The target is the CsbD-like domain-containing protein of Sandaracinus amylolyticus.

Target sequence: MTWDDIAARWRQLKGQVKTEFGKLDDDTFDAIGGDRERLVAALEEKYGYPKEHAVQRVDSWVSRLDLRSRPASATATT

Starting nanobody, numbered sequentially along the chain: QVQLQESGGGLVQTGGSLRLSCKASGRPFEDFAMAWSRQAPGKQREFVASIITFNGRTYYSGSVKGRFTVSRDNAKETVYLQMNDLKPEDSAVYYCAADESYQNPRNIDAYDYWGRGTQVTVSS

Predicted complex (target, then binder):
Amino acid sequence: MTWDDIAARWRQLKGQVKTEFGKLDDDTFDAIGGDRERLVAALEEKYGYPKEHAVQRVDSWVSRLDLRSRPASATATT
Amino acid sequence: QVQLQESGGGLVQTGGSLRLSCKASGRPFEDFAMAWSRQAPGKQREFVASIITFNGRTYYSGSVKGRFTVSRDNAKETVYLQMNDLKPEDSAVYYCAADESYQNPRNIDAYDYWGRGTQVTVSS
Repeated sequence: MTWDDIAARWRQLKGQVKTEFGKLDDDTFDAIGGDRERLVAALEEKYGYPKEHAVQRVDSWVSRLDLRSRPASATATT
Repeated sequence: QVQLQESGGGLVQTGGSLRLSCKASGRPFEDFAMAWSRQAPGKQREFVASIITFNGRTYYSGSVKGRFTVSRDNAKETVYLQMNDLKPEDSAVYYCAADESYQNPRNIDAYDYWGRGTQVTVSS
């Protein structure tokens, strides 16, 4: 998934986000709004991670999300 | 899901040494602050030592400082507790714990994941 895809689906992803990042409260989830840099900043603040590790964890999550959330092959009728 | 498995407990004489190990699985090891706690019969669980796995920063209770050393091996996803100069009052079940936040390394109530424990008994 791209970050544009994540932003577009942010509310739908809430359960997966809360499972992955259990220390984020609802206000923080809403403030992130699917923005990668805001999620990185939230991990720095809520988890105490240095930026390097917060980035690693966010990118790792997106990689696993792509594996679990692959869109079904589209047989679009146009 | 995070799983923690302690090993290395046993019976040792006063003045002796033991090394405990805790293998972590289920999440990238560098996400964790890892801690050791202990509980003796009739006592409350107490903080012993902890380590931030990403940078290796360590914390100790006053009762074990200078005698115990916490360390990690990120390649093996394992934390160790080297216990030297053991005393009868060190006898307890030792528990490994993990938390996904680095912010409260000394506070055992902040740790979300716990192992089953390993018995350490120090004889006179």

Every structure and every effect on binding described here comes from computation rather than experiment.

The first step combines D99->T, E100->K and D112->G in the binder's CDR3. D99 and D112 form salt bridges with target K23, while E100 pairs with target R57, rests against Y47 and hydrogen-bonds through its backbone to Y49. There is reason to expect that these substitutions make binding much weaker. The variant has no reliable placement on the target. Removing acidic partners of K23 while putting a positive charge near R57 is a plausible cause, though the individual effects cannot be separated.

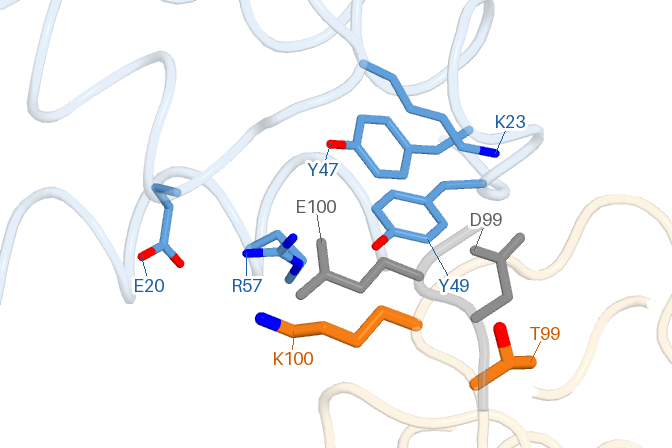
E100->K and D99->T, with old side chains in gray, new ones in orange and target residues, including K23, Y47 and R57, in blue. Dashes in these pictures mark polar contacts in a single prediction; only those that persist from model to model count as bonds in the text.

The next step makes R27->D, F54->L and Y102->L. In CDR1, R27 forms a salt bridge with target E20 and lies near the target's like-charged R57 and R64. F54 in CDR2 covers target P50, E52 and H53, and Y102 in CDR3 lies across target G48, Y49 and P50, its backbone bonded to that of Y47. If these substitutions go ahead, the starting design is predicted to remain by far the better binder. No dependable complex emerges, perhaps because leucines replace the aromatic rings poorly, or because D27 repels target E20.

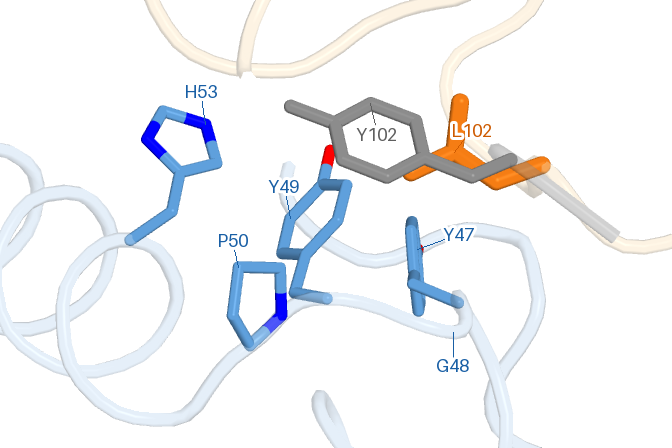
Y102->L, laid onto the earlier design's pose, beside target Y47, G48, Y49, P50 and H53.

E30->Y, D31->R and Q103->L come together next. In CDR1, the backbone of E30 hydrogen-bonds to target H53. D31 also bonds to H53, reaches target Y49 through its backbone and sits against R57 in a salt bridge. In CDR3, Q103 bonds to the backbone of target E45 and rests on Y47 and G48. My guess from the modelling is that this set greatly weakens binding. The binder finds no convincing position. An arginine facing target R57 is a reasonable suspect, but it is not tested alone.

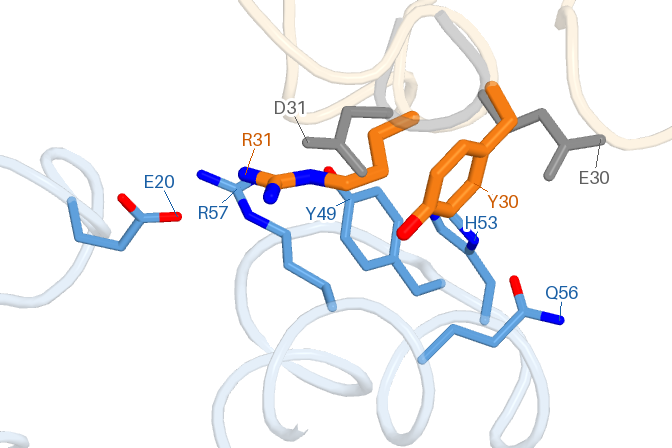
D31->R and E30->Y, laid onto the earlier design's pose, near target Y49, H53 and R57.

D31->Q alone puts a longer, neutral amide in place of the aspartate that meets target Y49, H53 and R57. Relative to the starting design, it seems in the prediction to strongly disfavor complex formation. No new contacts can be assigned with confidence. Length and charge both change, so this step cannot say which matters.

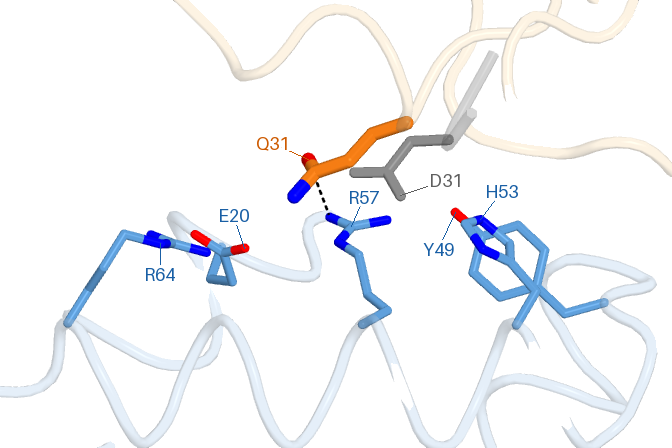
D31->Q among target E20, Y49, H53, R57 and R64.

D31->E keeps the charge that pairs with target R57 and adds a methylene to the side chain that bonds to H53. The binder with this substitution is predicted to underperform the starting design by a wide margin, and its placement is uncertain. Since glutamate and glutamine fare alike, the likely problem is length: this site appears to need a short side chain.

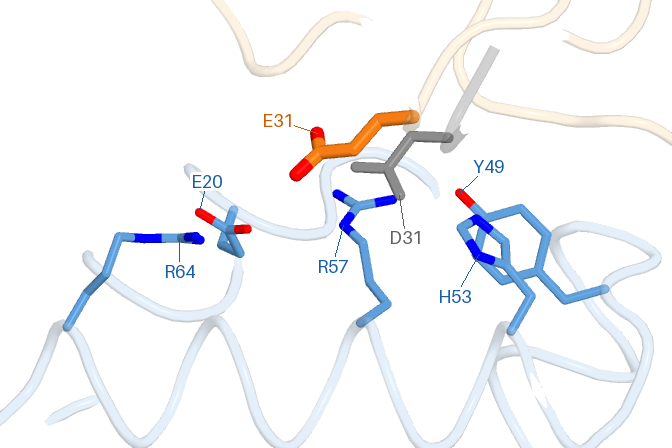
D31->E among target E20, Y49, H53, R57 and R64.

Y102->S removes the ring that lies over target G48, Y49 and P50, beside the backbone bond to Y47. Within the binder, this change decreases predicted affinity. Serine keeps that bond and adds hydrogen bonds to the backbone of target Y47 and G48. Elsewhere, binder F54 loses contact with target E52, and binder S101 loses its bond to the Y47 backbone. The new polar contacts apparently do not repay the loss of a broad aromatic surface.

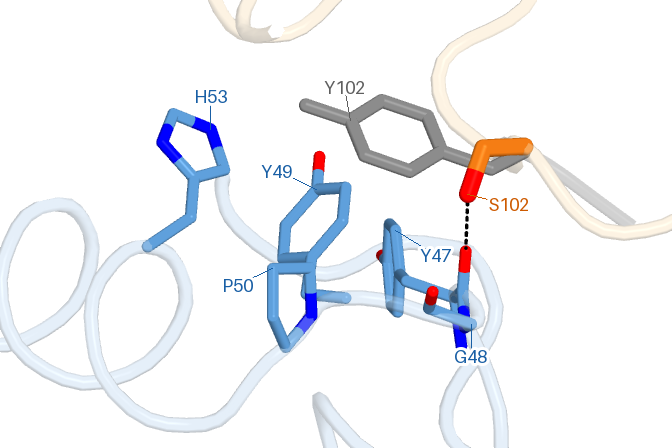
Y102->S beside target Y47, G48, Y49, P50 and H53.

R27->Y replaces the CDR1 arginine that pairs with target E20 while sitting close to R57 and R64. There is reason to expect that it makes binding much weaker. The model yields no trustworthy arrangement of the complex. Any relief of charge repulsion is probably outweighed by losing arginine's long, flexible reach toward E20.

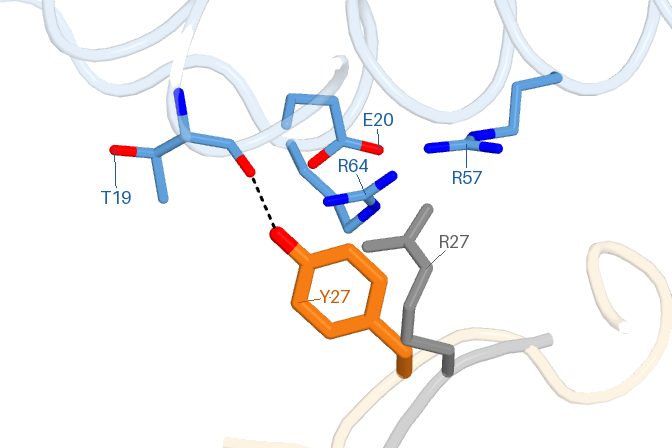
R27->Y near target T19, E20, R57 and R64.

Another step joins E30->M, D31->P and Q103->E. The original CDR1 pair engages target H53, with D31 also meeting Y49 and R57, and Q103 bonds to the backbone of target E45 alongside Y47 and G48. If these substitutions go ahead, the starting design is expected to be much the better binder. The variant cannot be placed reliably. Proline may distort CDR1 and cannot supply the side-chain bond to H53, while glutamate may sit badly near target E45, but neither effect is isolated.

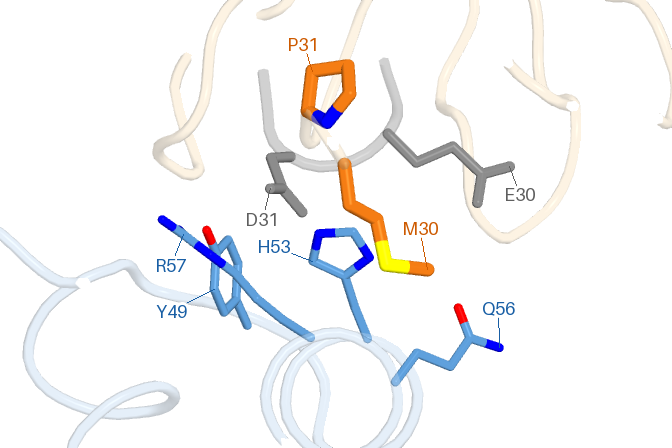
D31->P and E30->M near target Y49, H53, Q56 and R57.

E100->M removes the CDR3 charge that pairs with target R57, at a position that also touches Y47 and Y49. My guess from the modelling is that it leaves binding about unchanged. Methionine lies against both Y47 and R57 and keeps the backbone bond to Y49, so nonpolar contact from a flexible chain seems able to stand in for the salt bridge. The substitution is not carried forward.

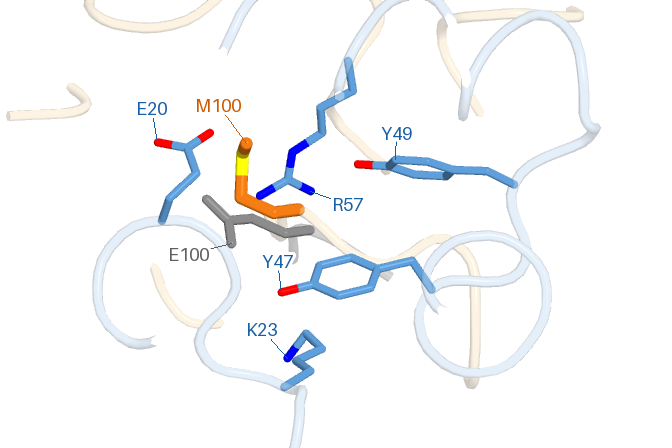
E100->M among target E20, K23, Y47, Y49 and R57.

Y102->D puts a small acid in place of the ring covering target G48, Y49 and P50. Relative to the starting design, it seems in the computation to strongly disfavor complex formation. No well-defined complex results. Like serine, aspartate gives up the aromatic surface, and it probably adds the cost of burying a charge against an uncharged stretch of the target's loop.

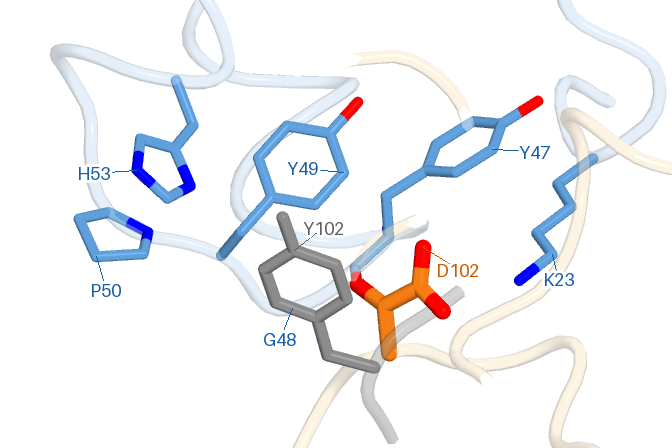
Y102->D beside target residues including Y47, G48, Y49 and P50.

D99->N turns the CDR3 aspartate that pairs with target K23 into an amide of similar size. The binder with this substitution roughly matches the starting design in predicted binding. A hydrogen bond to K23 replaces the salt bridge, suggesting that the charge is dispensable, perhaps because binder D112 also pairs with that lysine. The starting design remains the best design so far.

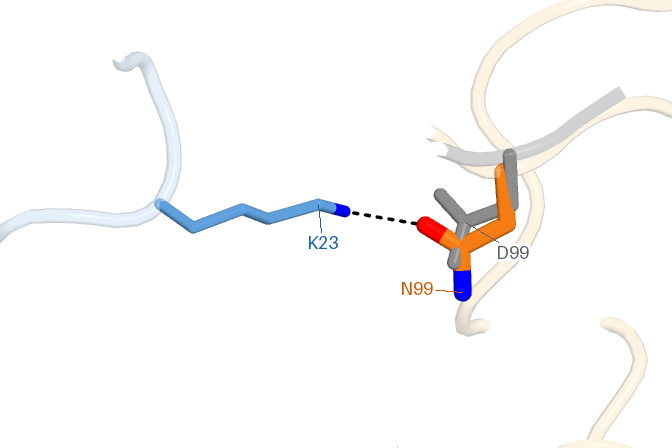
D99->N beside target K23.

D99->T, now on its own, replaces the same partner of target K23 with a short, branched, neutral residue. Within the binder, this change increases predicted affinity, and it is carried forward. Threonine only grazes K23, so the contacts do not explain the gain; an effect on the shape of CDR3 is one possibility. The loss in the first step therefore probably comes from E100->K, D112->G or the combination.

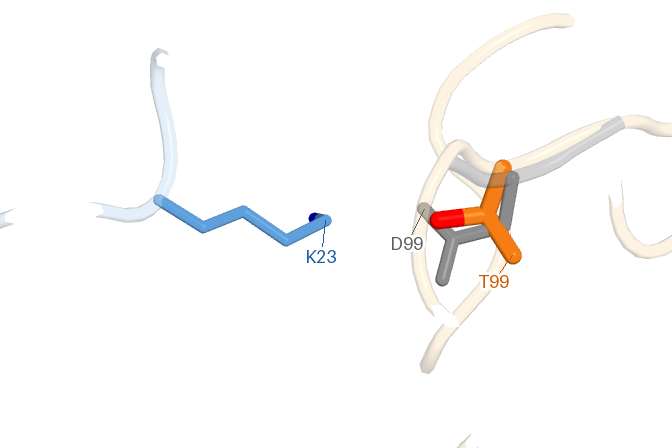
D99->T beside target K23.

On the design carrying T99, F54->Y adds a hydroxyl to the CDR2 ring that rests on target P50, E52 and H53. There is reason to expect that it makes binding stronger. Tyrosine stays against P50 and H53 and now hydrogen-bonds to E52, which plausibly accounts for the gain by giving the acid a polar partner. This becomes the best design so far.

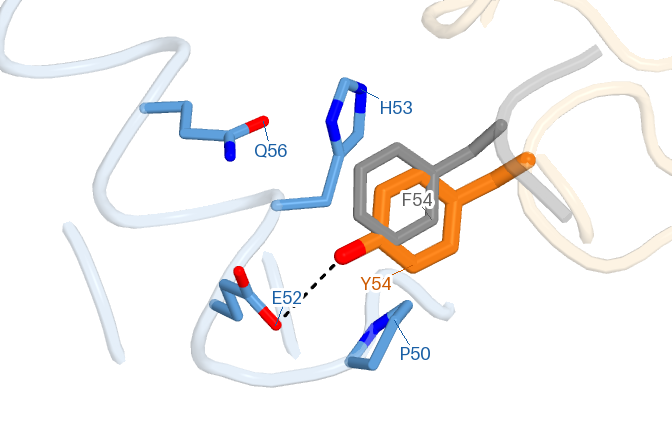
F54->Y near target P50, E52, H53 and Q56.

The following step combines D31->N, the reversion Y54->F and Q103->K. Beforehand, D31 engages target Y49, H53 and R57, Y54 bonds to target E52 while covering P50 and H53, and Q103 meets target E45, Y47 and G48. If these substitutions go ahead, the best design so far is predicted to be outperformed, and all three are carried forward with T99.

N31 keeps the aspartate's hydrogen bonds and still rests on R57, without the salt bridge. F54 returns to simple contact with E52, and K103 reproduces the glutamine's contacts. Binder R27 also trades its salt bridge with target E20 for a bond to that residue's backbone. Lysine may suit the acidic surroundings of target E45, and the tolerance of asparagine fits length mattering more than charge at binder position 31. No single substitution can take the credit, however.

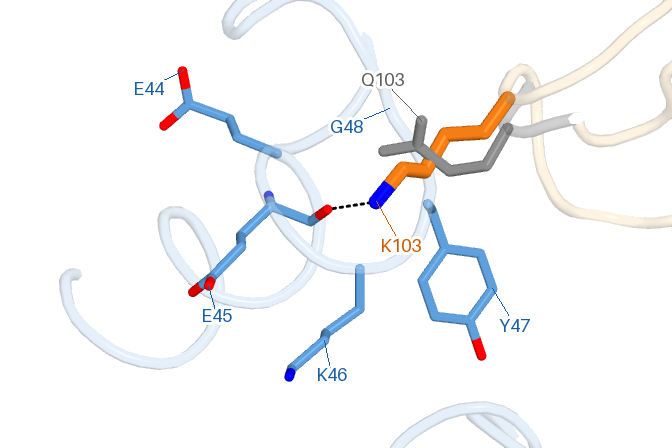
Q103->K beside target E44, E45, K46, Y47 and G48.

R27->P replaces an arginine that now bonds to the backbone of target T19 and E20 and remains near R57. My guess from the modelling is that it weakens binding relative to the best design so far, and it is not kept. Proline makes no persistent contact with the target, and binder E30 no longer rests against target H53. The arginine likely helps anchor CDR1 with hydrogen bonds that proline cannot donate.

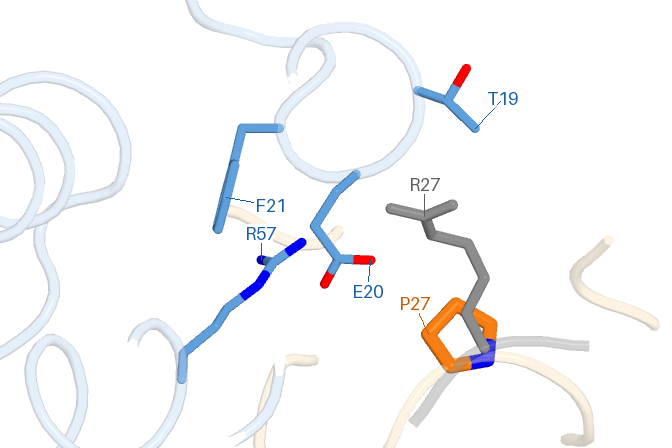
R27->P near target T19, E20, F21 and R57.

E100->Y introduces a ring where glutamate lies on target Y47, pairs with R57 and bonds through its backbone to Y49. Relative to the best design so far, it seems in the prediction to strongly disfavor complex formation, and it is dropped. The variant has no credible bound position. Because methionine is tolerated here in the starting design, the bulk and rigidity of tyrosine are likelier causes than the lost charge.

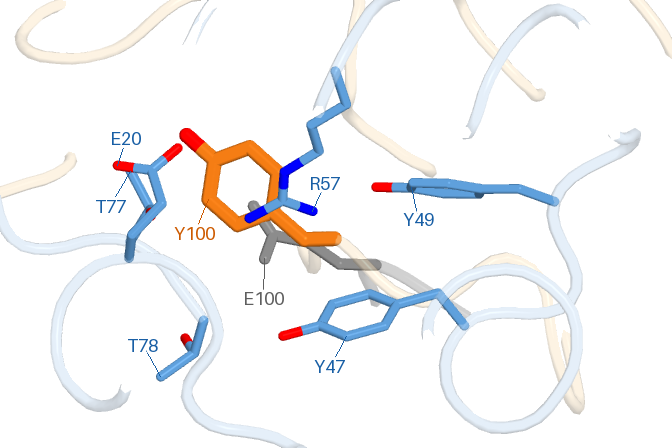
E100->Y among target residues including E20, Y47, Y49 and R57.

The best design overall carries D31->N, D99->T and Q103->K. Its interface is modelled with confidence, and it is predicted to bind far better than the starting nanobody.

Final sequence: QVQLQESGGGLVQTGGSLRLSCKASGRPFENFAMAWSRQAPGKQREFVASIITFNGRTYYSGSVKGRFTVSRDNAKETVYLQMNDLKPEDSAVYYCAATESYKNPRNIDAYDYWGRGTQVTVSS

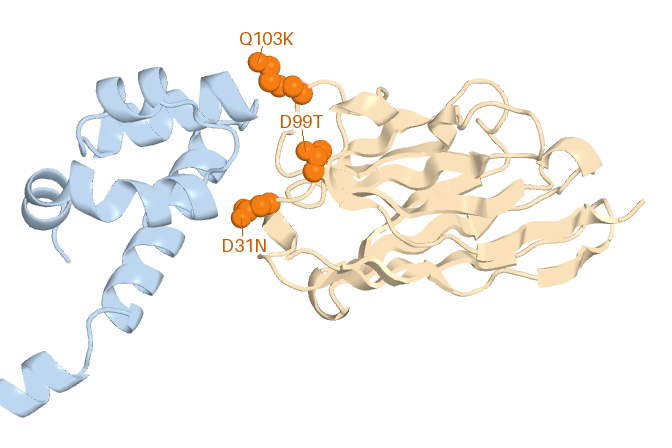
The whole final complex, with the target in pale blue, the binder in pale orange and the side chains that differ from the start as orange spheres.

The predictions favor a binder that covers the target from Y47 through P50 and reaches H53 and R57 on the adjoining helix. Aromatic residues at binder positions 102 and 54 supply much of that cover. Tyrosine is preferred at 102, where it also contacts and hydrogen-bonds to target H53 in the final design. At 54, tyrosine beats phenylalanine in the direct comparison, although it is untested alongside N31 and K103. Binder position 31 suits a short polar residue, asparagine or aspartate, and position 100 a flexible, unbranched one, glutamate or methionine.

Around this core, the predictions favor arginine at binder position 27, reaching target T19 and E20, and threonine at 99. Lysine at 103 belongs to the best design, as does the pairing of binder D112 with target K23, but neither is tested alone. The substitutions to avoid are those that lengthen position 31, put a small polar or acidic residue at 102, bring a bulky ring to 100 or exchange R27 for tyrosine or proline. Side-chain fit and hydrogen bonding appear to matter more here than preserving every salt bridge.